# Nanobody design against a Bacillota DUF370 domain-containing protein

The target was a DUF370 domain-containing protein from Bacillota.

Target sequence (possibly one domain of the protein): MFLHLGGDVSVSTKELIAILDMSLTARSGATGEYLKAIREDGLVKDVSGGSPKSIVITDGHVYLSAISPLTLKRRAECGGLPPEGMPEEEV

Starting nanobody (numbered sequentially, not by an antibody scheme): QVQLVESGGGLVQPGGRLRLSCAASGFTRVVLAYQWYRQSPGTERELVAAIPGSVPATDYGDSVKGRFTISRDNAKTTVYLEMNSLKPEDTATYYCSAEDISRDYWGRGTQVTVSS

A model of the two together, with the target as the first chain:
């Protein structure tokens, strides 16, 4: 199954490690050190159009998505599809 | 070319206030976070405050929580540090930093001295 991250980008849910809130970029700790290391390897991709809300960690890359962490977690739990009757446009 | 330019430092009495500014320019990639750090001679650099580039959350070092406020004006691409209730222990060189999706950038620093 694939999780849509915005734009033309989707990732396999089998490779999904974590969906994190962008607020974590202001927090110190192990998550911040991980992001620094991945960033220096060129593995961070912005797919949000410049206003990210989520950090999506996969086996290969880290994606910055404009879709909220809550929406992405719900979609990942539903096999990558939006929940029935819920709007897809999230802030 | 990315530039970070700090201003607003100076000499102030204990209990006083200062506002530091960091003018940021030249970024072509998403900025993950802006930070203020400080360093006194003979000590390690200390994180003072941080703000993400795109969401309103903030974080502070324990020694400044409740006294300092970080903020950002996206229209001017400027990051601020409001410093209230200043103490002699706040004396340091204050550095603006930013992280984009590739690397870190640092300003040259501005001196804050709190002394009677």
């Amino acid at each position: 199954m694939f999780l849509h991250l915005g734009g033309d980008v989707s990732v396999s849910t089998k490779e999904l490690i974590a969906i994190l809130d962008m607020s974590l970029t202001a927090r110190s700790g192990a998550t911040g050190e991980y992001l620094k290391a991945i960033r220096e390897d060129g593995l961070v991709k912005d797919v949000s159009g410049g206003s990210p809300k989520s950090i999506v960690i996969t086996d290969g890359h880290v994606y910055l998505s404009a879709i909220s962490p809550l929406t992405l977690k719900r979609r990942a739990e539903c096999g990558g599809l939006p929940p029935e009757g819920m709007p897809e446009e999230e802030v | 070319q990315v530039q970070l330019v700090e201003s607003g430092g100076g000499l102030v009495q204990p209990g006083g206030r200062l506002r530091l500014s960091c003018a940021a320019s030249g970024f072509t990639r998403v900025v993950l976070a802006y930070q203020w750090y400080r360093q006194s001679p003979g000590t390690e650099r200390e994180l003072v405050a941080a703000i993400p580039g795109s969401v309103p959350a903030t974080d502070y070092g324990d020694s400044v929580k409740g006294r300092f406020t970080i903020s950002r004006d996206n229209a001017k691409t400027t990051v601020y540090l409001e410093m209230n209730s200043l103490k002699p222990e706040d004396t340091a060189t204050y550095y603006c930093s930013a992280e984009d999706i590739s690397r870190d950038y640092w300003g040259r620093g501005t001196q804050v001295t709190v002394s009677s």

Every structure here was computed, and all statements about binding came from those predictions rather than from measurement.

## CDR2 and the loop around the target's Pro52

Round 1 made the substitution Ser54Gly in the starting nanobody, and predicted binding was sharply reduced. The CDR2 serine had rested against the target's Ser51 and Pro52 and formed a hydrogen bond with the proline's backbone. With glycine, no reliable complex emerged. Removing the hydroxyl probably cost the loop an anchor, and glycine may also have loosened it.

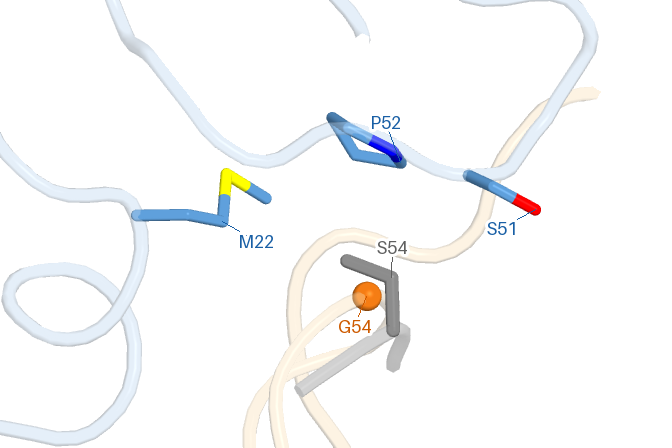
Ser54Gly near the target's Met22, Ser51 and Pro52, with the old side chain in gray, the new one in orange and target residues in blue. Here and below, any dashes link polar atoms that lie close in one sampled model; the discussion ignores those that don't recur across predictions.

In round 2, Thr58Ile left the nanobody far less likely to bind, by the model. The threonine had no consistent contact with the target, yet the isoleucine variant could not be placed with confidence. The contacts did not explain this, though a change in the shape of CDR2 was one possibility.

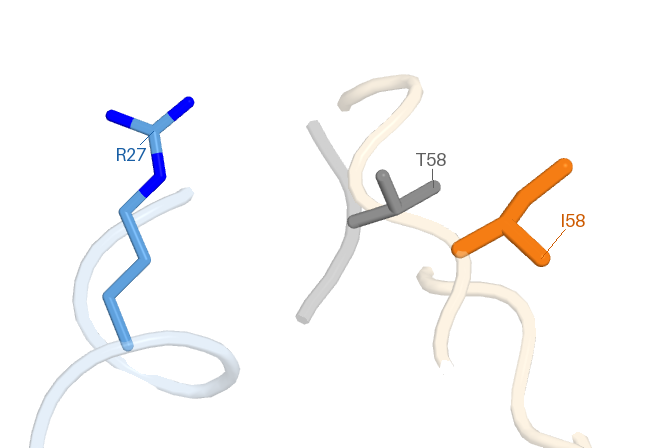
Thr58Ile beside the target's Arg27.

Round 3 combined Ser54Lys with Glu99Tyr and was predicted to bind much more weakly. Ser54's hydrogen bond was again given up, while Glu99 in CDR3 had only grazed the target's Lys36 and Arg39. The variant had no dependable pose. A long lysine might fit poorly where a small serine had sat, but the two effects could not be separated.

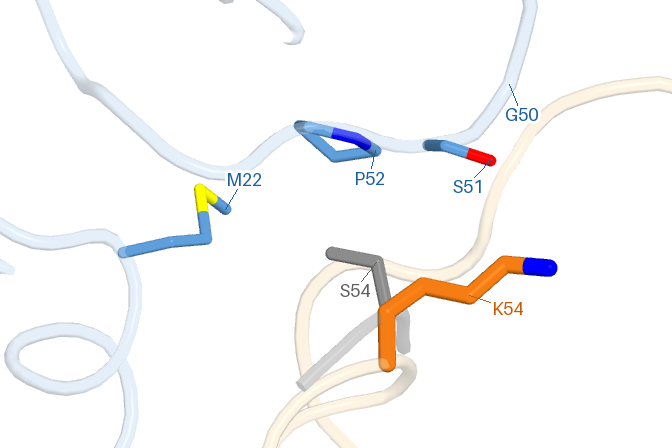
Ser54Lys with the target's Met22, Gly50, Ser51 and Pro52.

Round 4 paired Pro52Ser with Glu99Asp, and predicted binding improved. The binder's Pro52 had leaned on the target's Ser23 and Ala26, whereas serine offered a hydrogen bond to the target's Thr25. The shorter acid at position 99 settled against the target's Arg39. Elsewhere, the binder's Ser54 lost touch with Ser51, and its Asp104 lost a salt bridge to Lys36. Either substitution could have supplied the gain, and both were carried forward in the current lead.

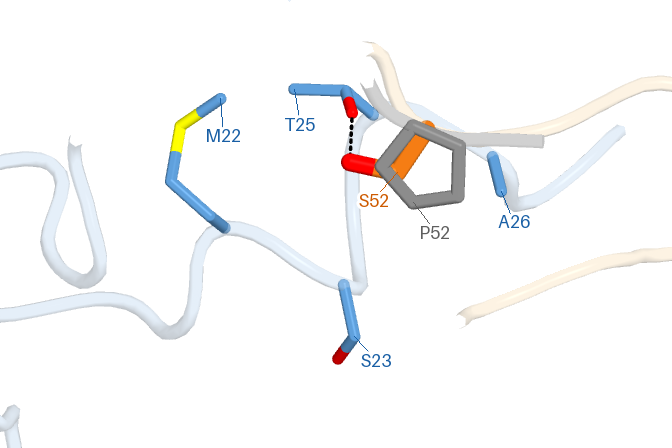
Pro52Ser with the target's Met22, Ser23, Thr25 and Ala26.

Ser54Asp and Asp99Ser, in round 5, were expected to reduce affinity greatly. Asp54 touched the target's Ser51 but lost the hydrogen bond to its Pro52, as might be expected of a carboxylate, which cannot donate to a backbone carbonyl. Ser99 only skimmed the target's Leu35 and Arg39. New contacts from the binder's Leu32 and Ile101 did not compensate.

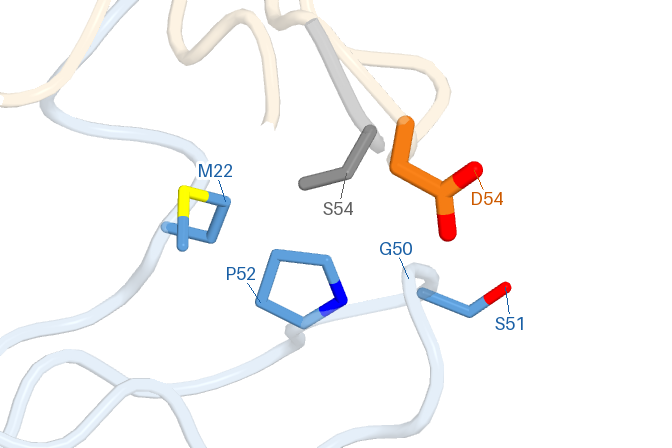
Ser54Asp with the target's Met22, Gly50, Ser51 and Pro52.

## CDR3 and the target's helical surface

With Asp99Glu and Asp104Arg, the round 6 variant was predicted to bind more weakly than the current lead. Glu99 gained a salt bridge to the target's Arg39, but the one from Asp104 disappeared, and Arg104 found no stable partner. The binder's Arg103 also lost its backbone hydrogen bond to Arg39. Placing a positive charge near the target's basic residues plausibly outweighed the new ion pair.

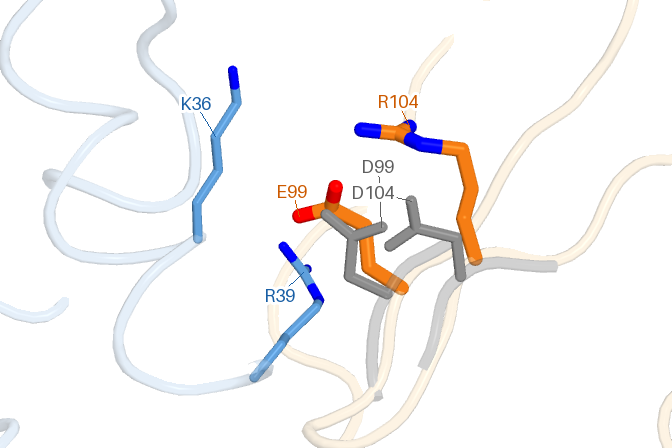
Asp99Glu and Asp104Arg with the target's Lys36 and Arg39.

Round 7 introduced Ser52Thr and Asp104Glu, which together were predicted to diminish binding severely. Threonine lay against the target's Ser23 and Ala26 without making serine's hydrogen bond to Thr25. Glu104 kept the negative charge but lost the salt bridge to the target's Arg39, and the binder's Arg103 again let go of that residue. Both changes were conservative, suggesting that exact shape mattered at one or both sites.

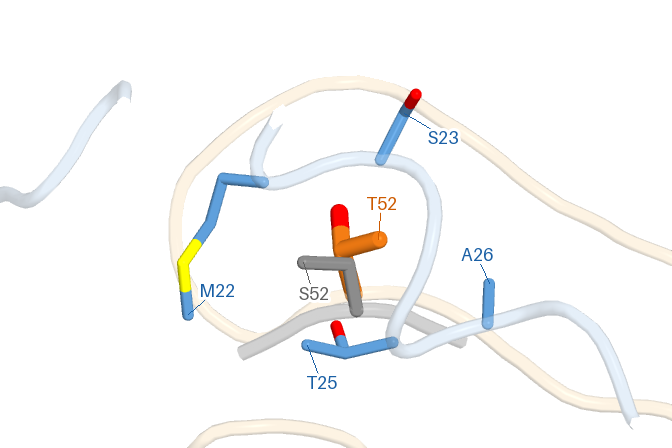
Ser52Thr with the target's Met22, Ser23, Thr25 and Ala26.

After Arg103Asp in round 8, predicted binding was essentially unchanged. Both residues bonded to the target's Arg39 through their main chain, which probably explained why even a charge reversal was tolerated. The current lead kept its arginine.

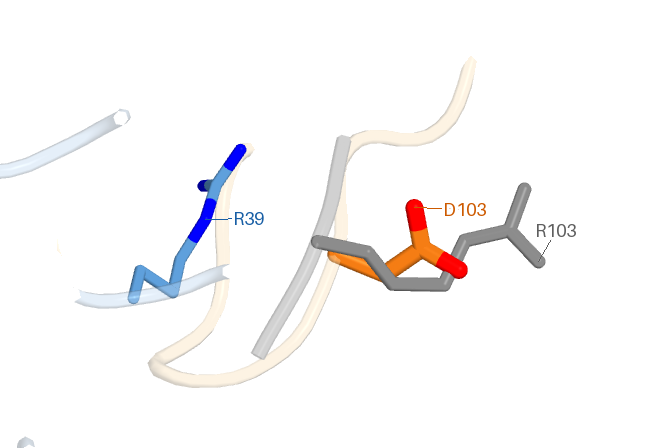
Arg103Asp beside the target's Arg39.

Asp59Tyr plus Asp104Tyr made the round 9 variant much less likely to bind, according to the model. Asp59 had formed a salt bridge with the target's Arg27, and Asp104 another with its Arg39. Tyr59 instead touched the target's Ser28, while Tyr104 hardly reached Arg39. The neutral rings apparently could not replace the ion pairs, although each one's share of the loss was unknown.

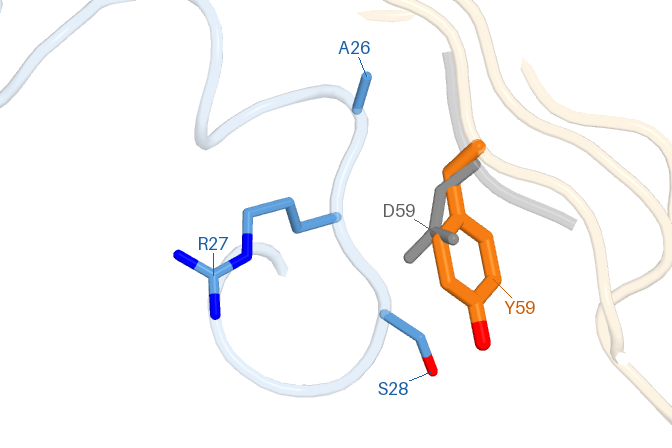
Asp59Tyr with the target's Ala26, Arg27 and Ser28.

Round 10 tested Asp99Tyr alone, and it was predicted to boost binding. Where aspartate had rested on the target's Arg39, tyrosine lay against its Lys36. The binder's Asp104 regained its salt bridge to Lys36, though its Leu32 lost packing against the target's Thr25. An aromatic ring can cover the hydrocarbon stem of a lysine, which may have suited this spot better than another acid. The variant became the current lead, and its result pointed to Ser54Lys as the likelier problem in round 3.

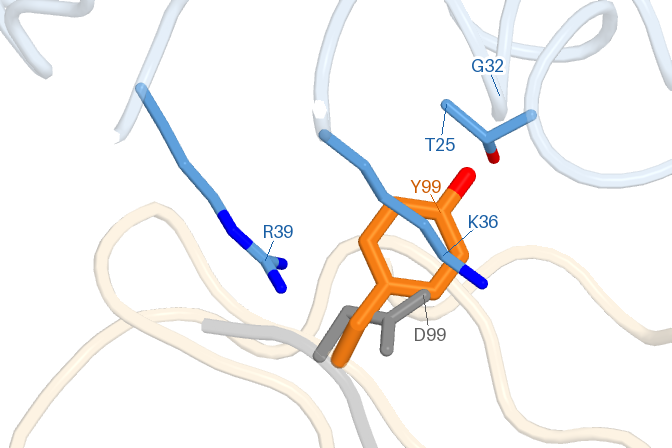
Asp99Tyr with the target's Thr25, Gly32, Lys36 and Arg39.

Predicted binding fell steeply in round 11 with Asp59Glu and Ser102Lys. Glu59 still touched the target's Arg27, and Lys102 preserved the backbone hydrogen bond to its Arg39. The binder's Tyr99 even added a hydrogen bond to the main chain of the target's Thr25. These contacts did not account for the drop, though repulsion between Lys102 and Arg39 was conceivable.

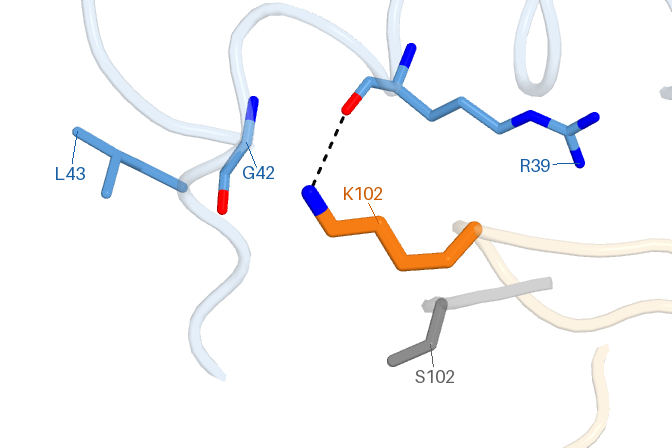
Ser102Lys with the target's Arg39, Gly42 and Leu43.

Round 12 brought Tyr99Trp and Ser102Thr, and the variant was predicted to bind more tightly. Tyrosine had packed against the target's Lys36, while the larger indole spread across Thr25, Gly32, Leu35 and Lys36. The binder's Leu32 also gained packing against the target's Thr25 and Leu64. Against this, Thr102 only brushed Arg39, where serine had made a backbone hydrogen bond, and the binder's Ser52 lost its bond to Thr25. Tryptophan's wider coverage seemed the likelier source of the gain, but it was not tested alone. Both substitutions passed into the current lead.

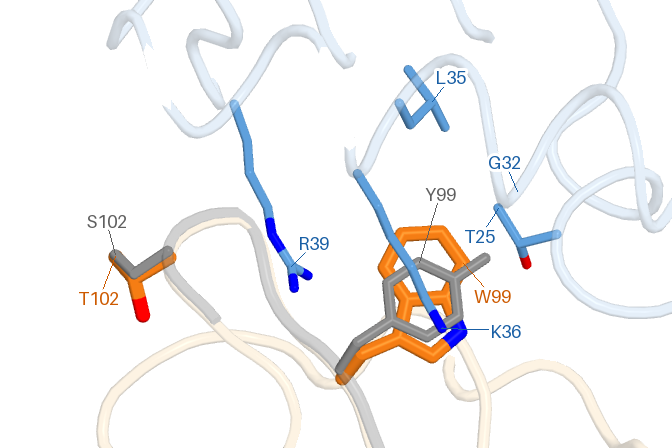
Tyr99Trp and Ser102Thr with the target's Thr25, Gly32, Leu35, Lys36 and Arg39.

## The CDR2 and CDR3 flanks of the interface

Val55Ser, in round 13, was expected to reduce affinity. The CDR2 valine had nestled against the target's Met22, Ser23 and Lys53, whereas serine kept only a glancing contact with Ser23. The smaller, polar side chain probably left this partly hydrophobic patch uncovered.

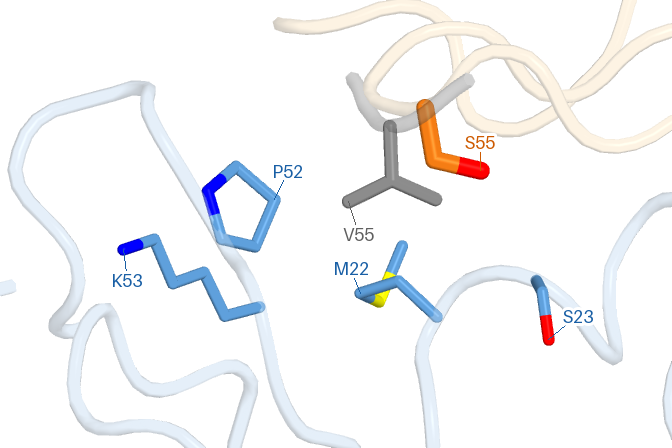
Val55Ser with the target's Met22, Ser23, Pro52 and Lys53.

The round 14 variant, carrying Asp100Val and Asp104Ser, was predicted to bind far more weakly. Asp100 had made a backbone hydrogen bond to the target's Arg39, and Asp104 had formed salt bridges with both Lys36 and Arg39. Neither replacement held a lasting contact. The binder's residues 57 to 59 also came away from the target's Arg27, while its Val30 and Leu32 picked up contacts, suggesting that the whole nanobody shifted once the acids were gone.

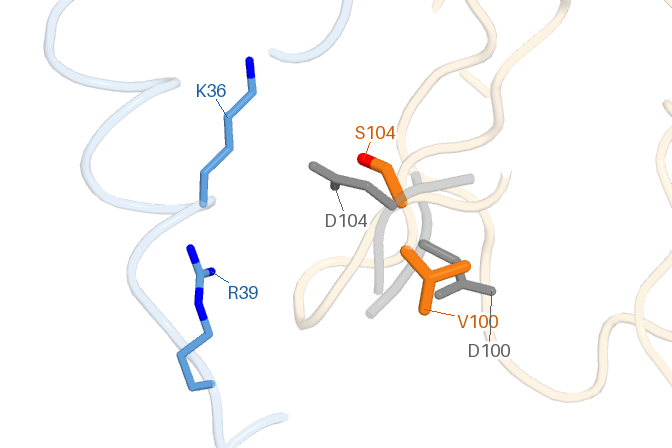
Asp100Val and Asp104Ser with the target's Lys36 and Arg39.

Round 15 joined Ala57Leu to Asp104Glu, and the model rated binding as much less likely. Ala57 had fitted against the target's Ser23 and Arg27, and Asp104 had paired with its Lys36 and Arg39. No trustworthy pose was found for the variant. Leucine may have been too bulky, but Glu104 had also featured in the large predicted loss of round 7.

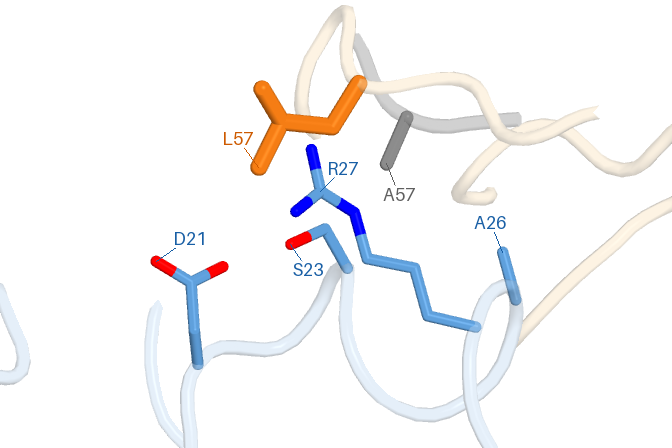
Ala57Leu with the target's Asp21, Ser23, Ala26 and Arg27.

In round 16, Asp59Ser with Asp104Pro was predicted to diminish binding heavily. The pair removed the acid beside the target's Arg27 and the acid bridging its Lys36 and Arg39, and the modelled placement became uncertain. Lost charge complementarity was a plausible cause, and proline could also have distorted CDR3.

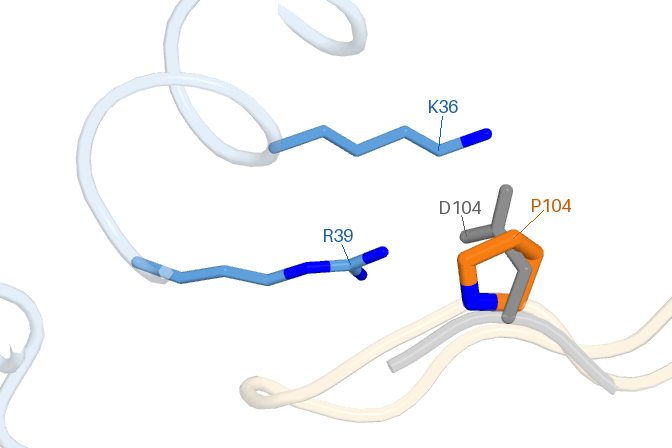
Asp104Pro with the target's Lys36 and Arg39, shown with the variant laid onto the earlier design's pose.

Round 17 restored the starting residue with Ser52Pro, and predicted binding was greatly reduced. By then serine only lightly touched the target's Met22, Thr25 and Ala26. Proline pressed on Ser23 and Ala26, but the binder's Ala57 and Thr58 lost their hold on the target's Arg27. Serine's value in this design therefore seemed to lie in how it let CDR2 sit, more than in its own contacts.

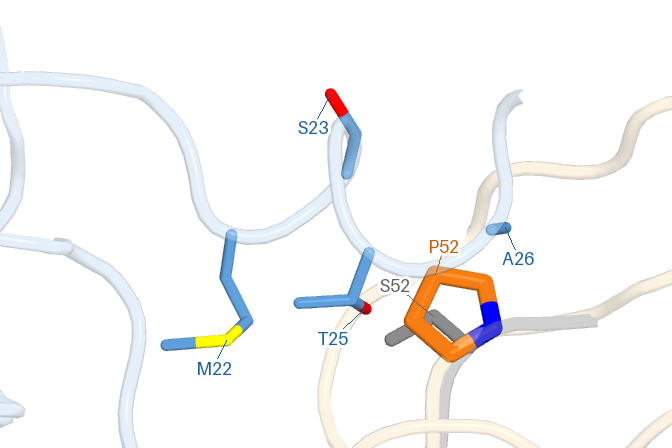
Ser52Pro with the target's Met22, Ser23, Thr25 and Ala26.

Ala33Gly and Val55Phe, in round 18, were expected to lower affinity substantially. Ala33 in CDR1 had touched the target's Thr25, and Val55 had covered its Met22, Ser23 and Lys53. The variant yielded no convincing complex. Glycine removed a methyl contact and phenylalanine may have overfilled the valine's space, so either could have been responsible.

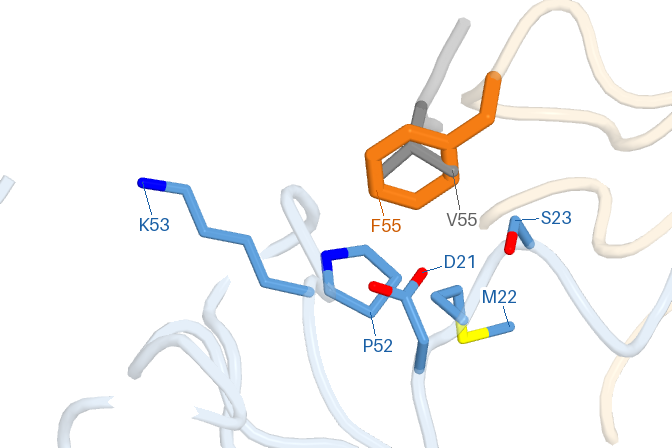
Val55Phe with the target's Asp21, Met22, Ser23, Pro52 and Lys53.

Round 19 tried Arg103Gln, and predicted binding stayed about level. Like aspartate earlier, glutamine retained the backbone hydrogen bond to the target's Arg39, again implying that this side chain mattered little. The substitution was not adopted.

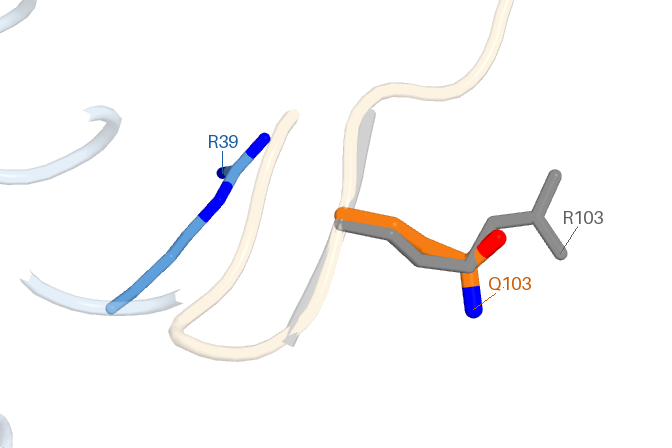
Arg103Gln beside the target's Arg39.

## The whole complex

The best design overall came from round 12 and differed from the start by Pro52Ser, Glu99Trp and Ser102Thr. It was predicted to bind far more tightly than the starting nanobody, with a confidently modelled interface.

Final sequence: QVQLVESGGGLVQPGGRLRLSCAASGFTRVVLAYQWYRQSPGTERELVAAISGSVPATDYGDSVKGRFTISRDNAKTTVYLEMNSLKPEDTATYYCSAWDITRDYWGRGTQVTVSS

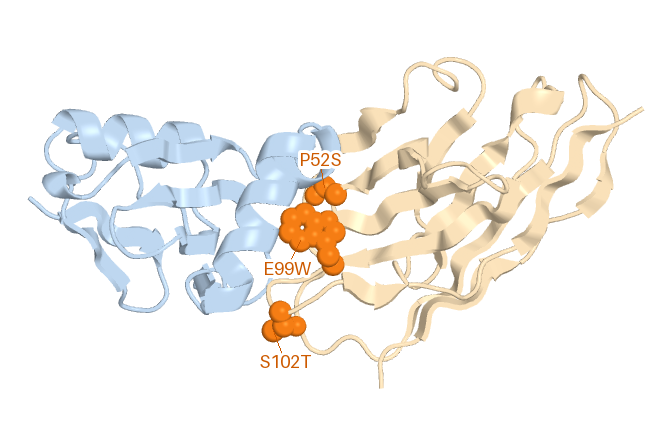
The whole final complex, with the target in pale blue, the binder in pale orange and the side chains that differ from the start as orange spheres.

## What this target wants from a binder

The predictions favored a large aromatic at binder position 99, with tryptophan covering the target's Thr25, Gly32, Leu35 and Lys36. Beside it, they favored a short acid at 104 to pair with the target's Lys36 and Arg39. Every variant that replaced Asp104, even with glutamate, had weaker predicted binding, although each carried a second substitution. The same caveat applied to Asp59, next to the target's Arg27. Binder positions 100 and 103 held Arg39 through their backbones, and 103 accepted basic, acidic and neutral side chains.

In CDR2, the models preferred compact residues: serine at 52, serine at 54 to bond with the backbone of the target's Pro52, and valine at 55 against its Met22, Ser23 and Lys53. The binder's Val30, Leu32, Ala33, Ala50, Ala57 and Ile101 supplied further nonpolar packing, though none was varied alone.

The clearest substitutions to avoid, each predicted to weaken binding by itself, were glycine at 54, serine at 55, isoleucine at 58 and proline at 52. On the less direct evidence of paired changes, the predictions also disfavored added bulk in CDR2, new positive charge near the target's Lys36 and Arg39, and loss of the aspartates facing its basic residues.